Shaping a nanobody against a GIY-YIG nuclease family protein

An exposed strand edge offers backbone hydrogen bonds, but a partner can make them only if its side chains also fit the surrounding mix of greasy and charged groups. That was the problem posed by this site on a GIY-YIG nuclease family protein, where a strand lay between helical segments and their adjoining loops. The binder was a 126-residue nanobody. All structures and all changes in binding described here came from computation, not experiment.

Target sequence: MGQSQWYVYLLRGRQRRFYCGITTDLERRVWEHNNDQSRASKCAWACRPLVLVWSTPAESRAEASRIEARIKRLRRPQKQQLVKGELQLKDLTG

Starting nanobody: EVQLVESGGGLVQAGDSLRLSCTASGRTLRGYWVAWFRQAPGKEREFVSVIVGGVGSTDYADSVRGRFSISADSAKNTVYLQMNSLKPEDTAVYYCAVVESGGFAGVRSGKADFHWGQGTQVTVSS

Computed backbone of the complex, before any changes:
């Protein structure tokens, strides 16, 4: 209790491109990517508007980073499957 | 350990409005996907609407789009479903559900690990 909760998230932007990241505050991070160029990744900024399409909590920053890395290795159809619930996070980590 | 309590159901006439509430305890809804589903007698439970707590992004089933509106009040840890222009076909038990890991499409398709409330009956007479 009192510890920040980490999340892994996927945003979908223009041309159905995906951006994956981690944060302790989903609302702030989605807002930053769409509204604050200085705090947005250059790739995400170029693909605005960005919509949160998937997220999961993680037990630590390290776990969030591991999940993020695994999701970033997925090809677009697999990211789409994850968003649709056809592919589960547990199936990626094995 | 999250508990969900639905309220606001009842008997109304076609064309009326109702507002359902889903209040969570034991865990904040901020950062979680909160959905409404409904189940009519003899039918499968079907998706109605979803919101991302705190973020405010939403989605709706086609059958309710334009008539129903989902919203959240983070201070009260509560999600609402405003149901306007009710039809007899809307008669069902309405369930609130929350999921930790998921997204709009997964929630919409029912392919997530939901934690369900007990449900509230909505009956729309013709």
């Amino acid at each position: 209790m009192g510890q920040s909760q980490w999340y892994v998230y996927l945003l979908r932007g223009r041309q159905r491109r995906f951006y994956c990241g981690i944060t302790t505050d989903l609302e702030r991070r989605v807002w930053e990517h769409n509204n604050d160029q200085s705090r947005a990744s250059k790739c995400a900024w170029a693909c605005r508007p960005l919509v949160l399409v998937w997220s999961t909590p993680a037990e630590s920053r390290a776990e969030a980073s591991r999940i993020e890395a695994r999701i970033k290795r997925l090809r677009r159809p697999q990211k789409q499957q994850l968003v649709k619930g056809e592919l589960q996070l547990k199936d990626l980590t094995g | 350990e999250v508990q969900l309590v639905e309220s606001g159901g009842g008997l109304v006439q076609a064309g009326d409005s109702l507002r359902l509430s889903c209040t969570a305890s034991g865990r904040t809804l901020r950062g979680y996907w909160v959905a409404w589903f409904r189940q009519a007698p003899g039918k499968e439970r079907e998706f109605v609407s979803v919101i991302v707590g705190g973020v405010g992004s939403t989605d709706y089933a086609d059958s309710v789009r334009g008539r129903f509106s989902i919203s959240a009040d983070s201070a009260k840890n509560t999600v609402y479903l405003q149901m306007n222009s009710l039809k007899p076909e809307d008669t069902a038990v309405y369930y609130c559900a929350v999921v930790e890991s998921g997204g709009f499409a997964g929630v919409r398709s029912g392919k997530a690990d939901f934690h369900w409330g007990q449900g509230t009956q909505v009956t729309v007479s013709s």

Residues are numbered sequentially along each chain, without an antibody numbering scheme. In the starting model, the binder's Trp33 in CDR1 lay against target Leu52, Val53 and Trp54 and hydrogen-bonded to Ser55, while its Arg30 formed a salt bridge with target Glu27. From CDR2, Val52 and Val55 met target Leu52, Leu26 and Glu27. CDR3 ran along the strand, with a backbone hydrogen bond from Gly102 to target Ser55, and continued to the helix end at target Val83 and Lys84. This design was the current lead at the outset, and each candidate was built from and compared with the current lead of the moment.

The candidate Y32L/S101T/G103L ranked lower than the starting design. Before the edits, binder Tyr32 had grazed target Tyr7, Ser101 had hydrogen-bonded to target Thr56, and Gly103 had sat lightly against target Val53, Trp54 and Val83. Afterwards the complex could not be modelled with confidence. Leucine may have crowded the space beside the glycine, but the three edits could not be separated.

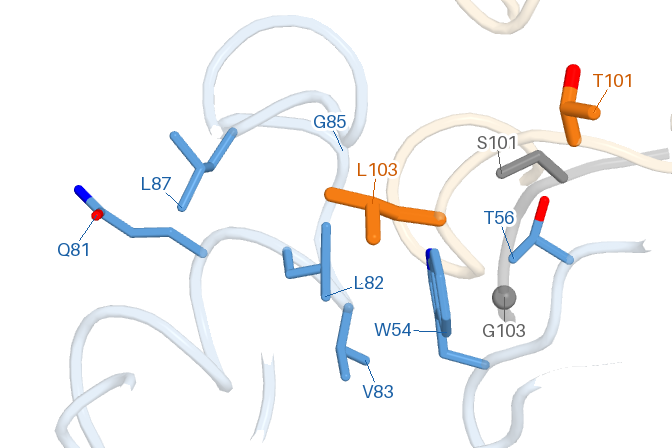
G103L and S101T laid onto the earlier design's pose near target Trp54, Thr56 and Val83, with old side chains gray, new ones orange and target residues blue. Each close-up shows one of several predicted models, with close polar atoms joined by dashes; a bond that most other predictions lack is treated as absent in the text.

G103I/A105V was far inferior by the score. Both edits put branched hydrocarbon into CDR3, where Gly103 had skimmed the target strand and Ala105 had rested on target Val83 and Lys84. No reliable pose emerged, suggesting that this nonpolar surface did not simply reward added bulk.

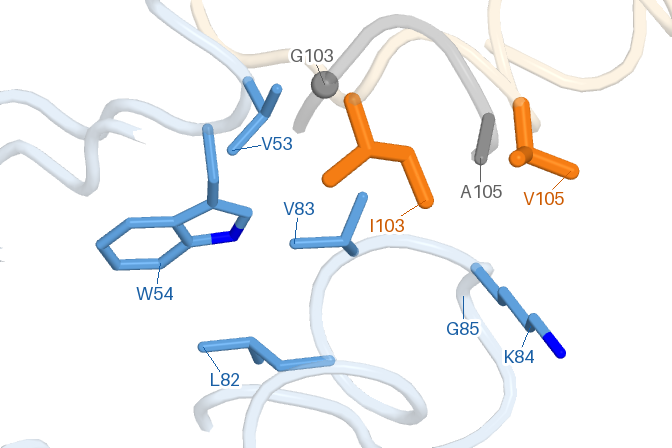
G103I and A105V beside target Val53, Trp54, Val83 and Lys84.

With G31F/G103M, the design ranked much lower. Gly31 in CDR1 had made only glancing contact with target Tyr7, Leu26 and Ser55, and the new placement was too uncertain to interpret. Even flexible methionine at binder position 103 thus came with a lost pose, although the phenylalanine could also have been responsible.

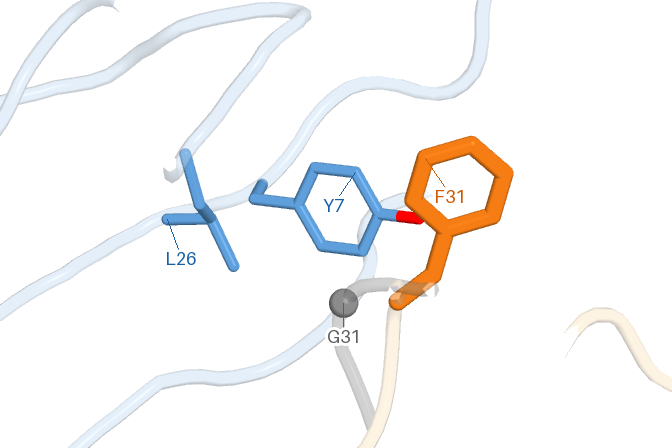
G31F laid onto the earlier design's pose, near target Tyr7 and Leu26.

K111E/F114L proved inferior to the current lead. In CDR3, Glu111 lay against target Gly85 just as the lysine had, and neither residue at binder position 114 touched the target consistently. The contacts did not explain the drop, though a negative charge near target Glu86 was a plausible liability.

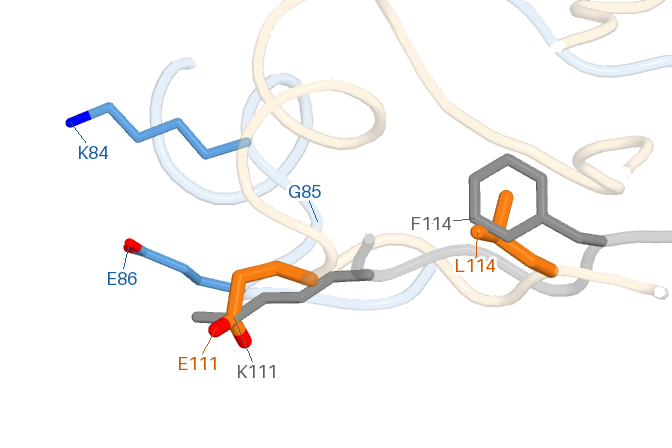
K111E and F114L, shown with target Lys84, Gly85 and Glu86.

E100R/G106A left the ranking essentially unchanged. The binder's Arg100 leaned on target Pro57 as the glutamate had, and Ala106 kept the glycine's backbone hydrogen bond to target Val83. Elsewhere, the binder lost its Arg30 salt bridge and its Val52 contact. The similar result after a charge reversal hinted that Pro57 was meeting mainly the aliphatic part of the side chain.

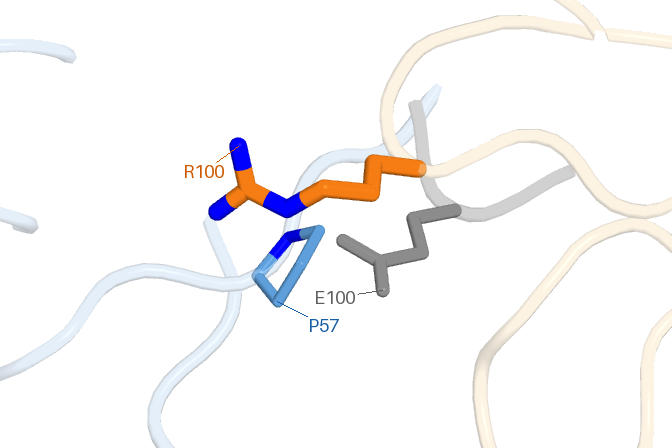
E100R next to target Pro57.

R30K/G103S/A105T also ranked about level with the current lead. Lys30 gave up the arginine's salt bridge to target Glu27, and Thr105 retained target Lys84 but not Val83. Ser103, however, settled against target Trp54 and Val83 and hydrogen-bonded to the Val83 backbone. Binder Lys111 and Asp113 gained salt bridges to target Glu86 and Lys90, while Trp33 slipped off target Val53. Gains and losses may have cancelled, but a small polar residue could evidently fit at position 103.

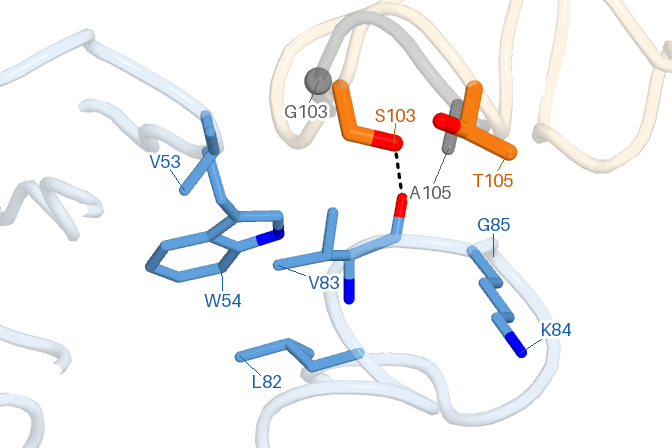
G103S and A105T among target Val53, Trp54, Val83 and Lys84.

The score put G54N/G106D below the current lead. Asn54 in CDR2 made fuller contact with target Glu27 than the glycine had. Asp106 lost the backbone hydrogen bond to target Val83 and only brushed Lys84, Gly85 and Gln88. Binder Trp33, Ala105 and Lys111 each shed a packing contact too, which suggested a wider loosening of the interface.

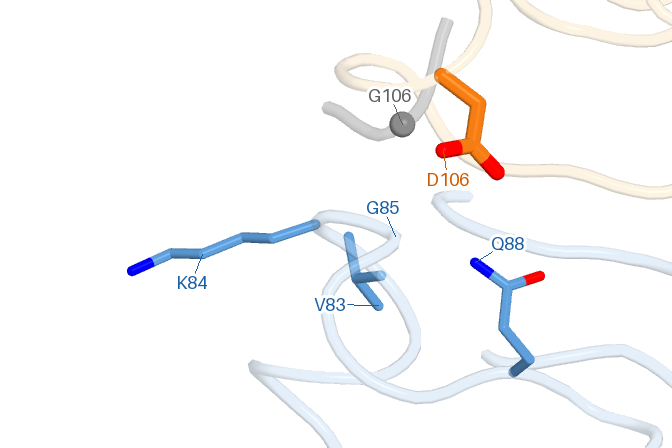
G106D near target Val83, Lys84, Gly85 and Gln88.

G31D/G53E ranked higher and became the current lead. Where the binder's Gly31 had hardly engaged, Asp31 packed against target Tyr7 and Leu26 and hydrogen-bonded to the Leu26 backbone, despite the like charge of nearby target Asp25. Binder Tyr32 also closed onto Tyr7, while Val52 and Glu100 lost their packing. Position 53 in CDR2 had no lasting target contact before or after. The firmer CDR1 contact was the visible explanation, though an indirect effect of Glu53 remained possible.

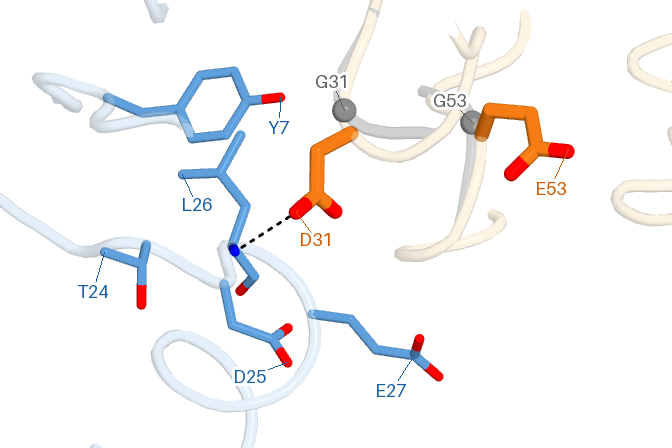
G31D and G53E, shown with target Tyr7, Asp25, Leu26 and Glu27.

E100L/S101T was superior by the score, and both edits were carried forward. Leu100 packed against target Pro57, which the glutamate had by then been only skirting. Thr101 kept the serine's hydrogen bond to target Thr56 and added packing against Trp54 and Thr56. Binder Val52 and Val55 both met target Leu52, and Asp31 traded its hydrogen bond to Leu26 for one to Tyr7 while easing away from Asp25. Binder Arg30 lost a backbone hydrogen bond to Tyr7. Leucine suited a proline ring, and threonine supplied a methyl without sacrificing the hydroxyl, so either could have helped. S101T was therefore unlikely to have been the sole trouble in Y32L/S101T/G103L.

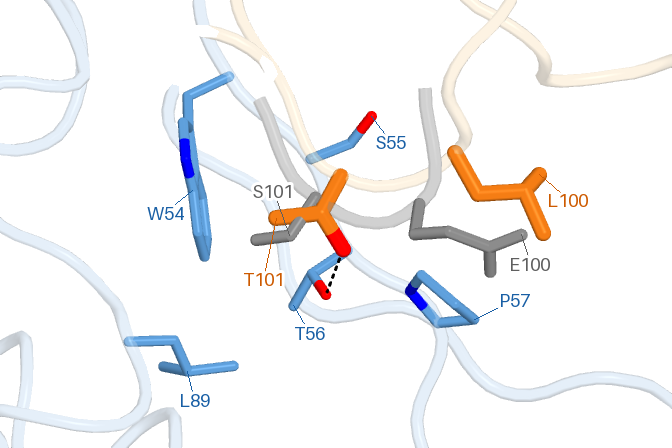
E100L and S101T along target Trp54, Ser55, Thr56 and Pro57.

T101Q/K111L fell far down the ranking. Gln101 made the same kinds of contact with target Trp54 and Thr56 as threonine. Leu111 stayed on target Gly85 but could not form the salt bridge to Glu86 that the lysine made in the current lead, and binder Val52 lost its contact. The missing charge pair may have mattered, as may the cost of ordering a longer side chain at position 101.

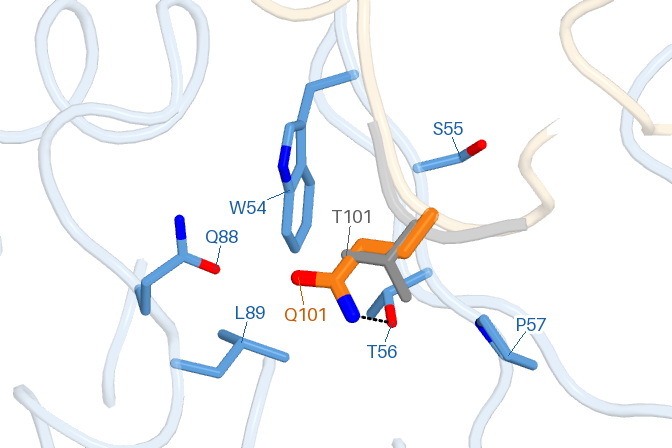
T101Q beside target Trp54, Ser55, Thr56 and Pro57.

D31G/V99T/G106L ranked above the current lead and replaced it. The return to Gly31 surrendered the aspartate's hydrogen bond and packing at target Tyr7 and Leu26. Binder position 99 remained without a steady target contact. Leu106 lost the backbone hydrogen bond to target Val83 and only grazed Val83, Lys84 and Gly85, while Thr101 came off target Trp54. These losses could not account for a gain, which may instead have reflected the conformation of CDR3. Asp31, at least, was dispensable in this setting.

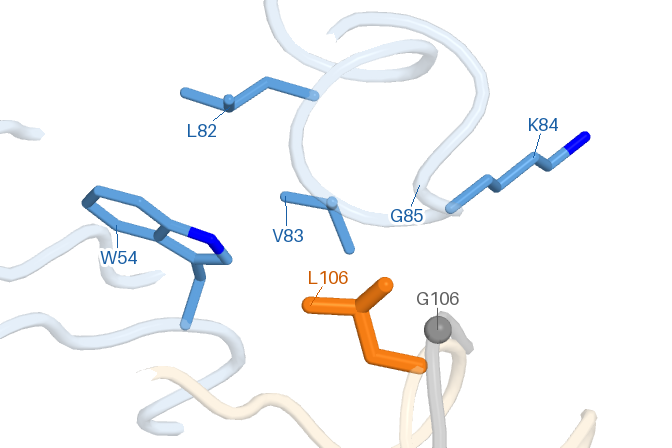
G106L near target Trp54, Val83, Lys84 and Gly85.

W33Y/A105L was markedly inferior by the score. The binder's Trp33 had spanned target Leu52, Val53 and Trp54 and hydrogen-bonded to Ser55, while Ala105 had fitted against target Val83 and Lys84. The candidate had no dependable pose. Tyrosine probably could not reproduce the indole's breadth and bonding geometry, and leucine may have been too large, but neither was tested alone.

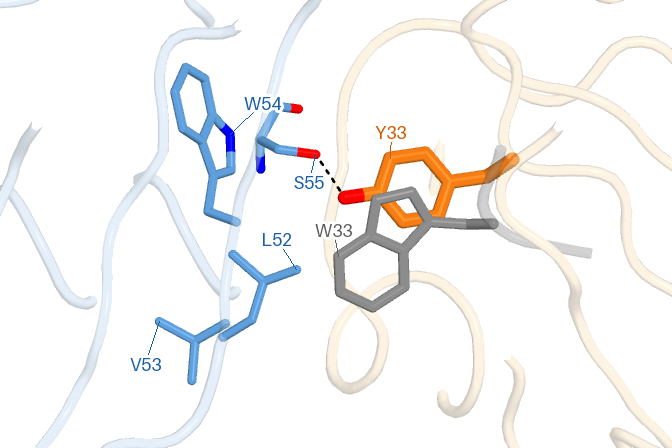
W33Y against target Leu52, Val53, Trp54 and Ser55.

Restoring two starting residues with T101S/L106G gave a much lower rank. Ser101 still hydrogen-bonded to and packed against target Thr56, Gly106 recovered its backbone bond to target Val83, and binder Lys111 regained target Gly85. The contacts offered no reason for the fall. Thr101, Leu106 or both apparently contributed something else, perhaps by restraining the loop.

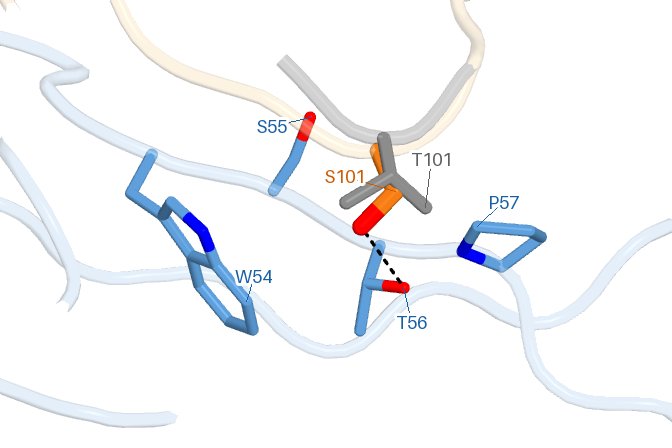
T101S alongside target Trp54, Ser55, Thr56 and Pro57.

G31R/G54N/L106V ranked well below the current lead, by a large margin. Arg31 only brushed target Tyr7, Asn54 again packed on target Glu27, and Val106 made the same faint contacts as leucine. Little at the interface explained the loss. G54N had now appeared in two inferior candidates, so the CDR2 backbone may have preferred glycine, although other edits accompanied it each time.

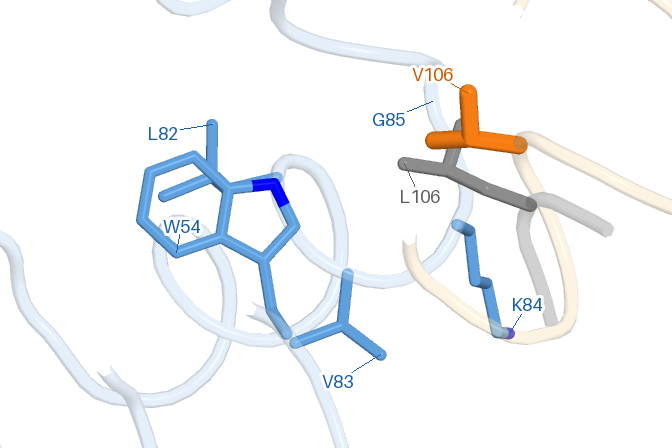
L106V near target Val83, Lys84 and Gly85.

For T101N/G103Y, the score was far inferior. Asn101 lost the hydrogen bond to target Thr56 and barely reached the strand. Tyr103 packed widely across target Trp54, Val83, Lys84 and Gly85, but binder Ala105 lost Val83. New packing of binder Arg30 on target Glu27 and Leu100 on target Tyr7 did not compensate. The ring may have gained its contacts by displacing the loop.

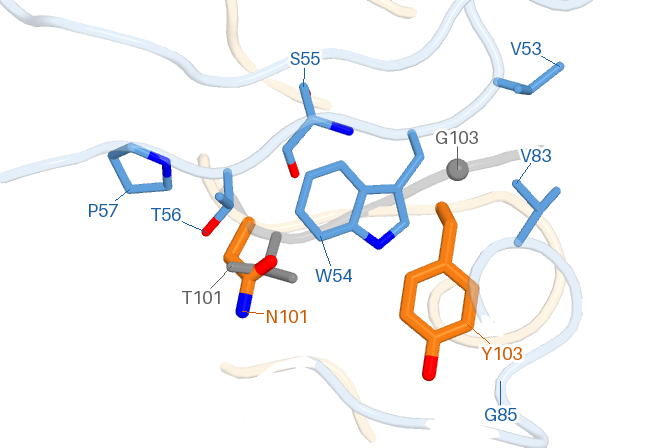
G103Y and T101N with target Trp54, Ser55, Thr56, Val83 and Gly85.

R30K/T101I ranked far lower than the current lead. The binder's Arg30 had bridged both Asp25 and Glu27 of the target, whereas Lys30 reached only Asp25. Ile101 kept the packing on target Thr56 but had no hydroxyl for the hydrogen bond. Since R30K had earlier been tolerated in other company, the lost hydroxyl was a reasonable suspect, though not a proven one.

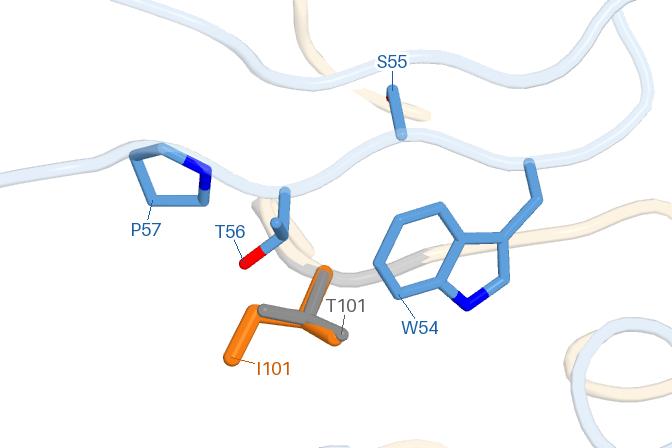
T101I beside target Trp54, Ser55, Thr56 and Pro57.

The best design overall was the one produced by D31G/V99T/G106L. It differed from the start by G53E/V99T/E100L/S101T/G106L, ranked far higher, and had a confidently predicted interface.

Final nanobody: EVQLVESGGGLVQAGDSLRLSCTASGRTLRGYWVAWFRQAPGKEREFVSVIVEGVGSTDYADSVRGRFSISADSAKNTVYLQMNSLKPEDTAVYYCAVTLTGGFALVRSGKADFHWGQGTQVTVSS

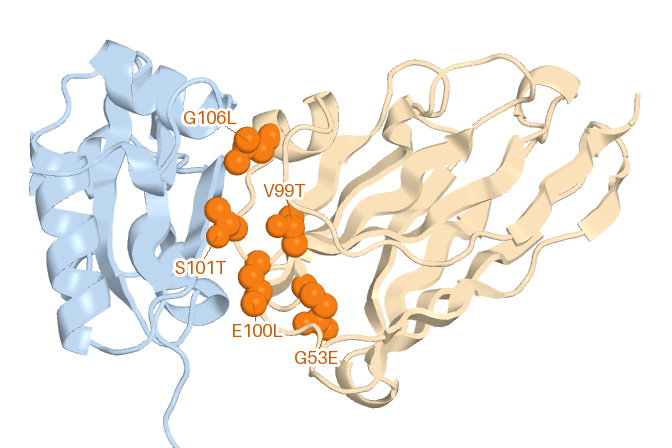
The whole final complex, with the target pale blue, the binder pale orange and side chains that differ from the start shown as orange spheres.

The predictions favored a binder that covered the target strand from Leu52 to Pro57. Trp33 provided a broad aromatic face and a hydrogen bond to target Ser55, and Gly102 bonded to the Ser55 backbone. Leu100 offered a nonpolar surface to target Pro57, and Thr101 a compact, hydroxyl-bearing partner for Thr56. On one flank, binder Val52 and Val55 covered target Leu52, with Val55 also reaching Leu26, while Arg30 paired with target Asp25 and Glu27. On the other, the small Ala105 fitted against target Val83 and Lys84. Leucine was the favored residue at binder position 106, for reasons its contacts did not reveal.

The predictions argued against large side chains at binder positions 103 and 105, and against replacing Trp33, Thr101, Gly54 or Lys111, with the caution that every such edit was made alongside others. Close fit along the strand appeared to matter more than accumulating contacts.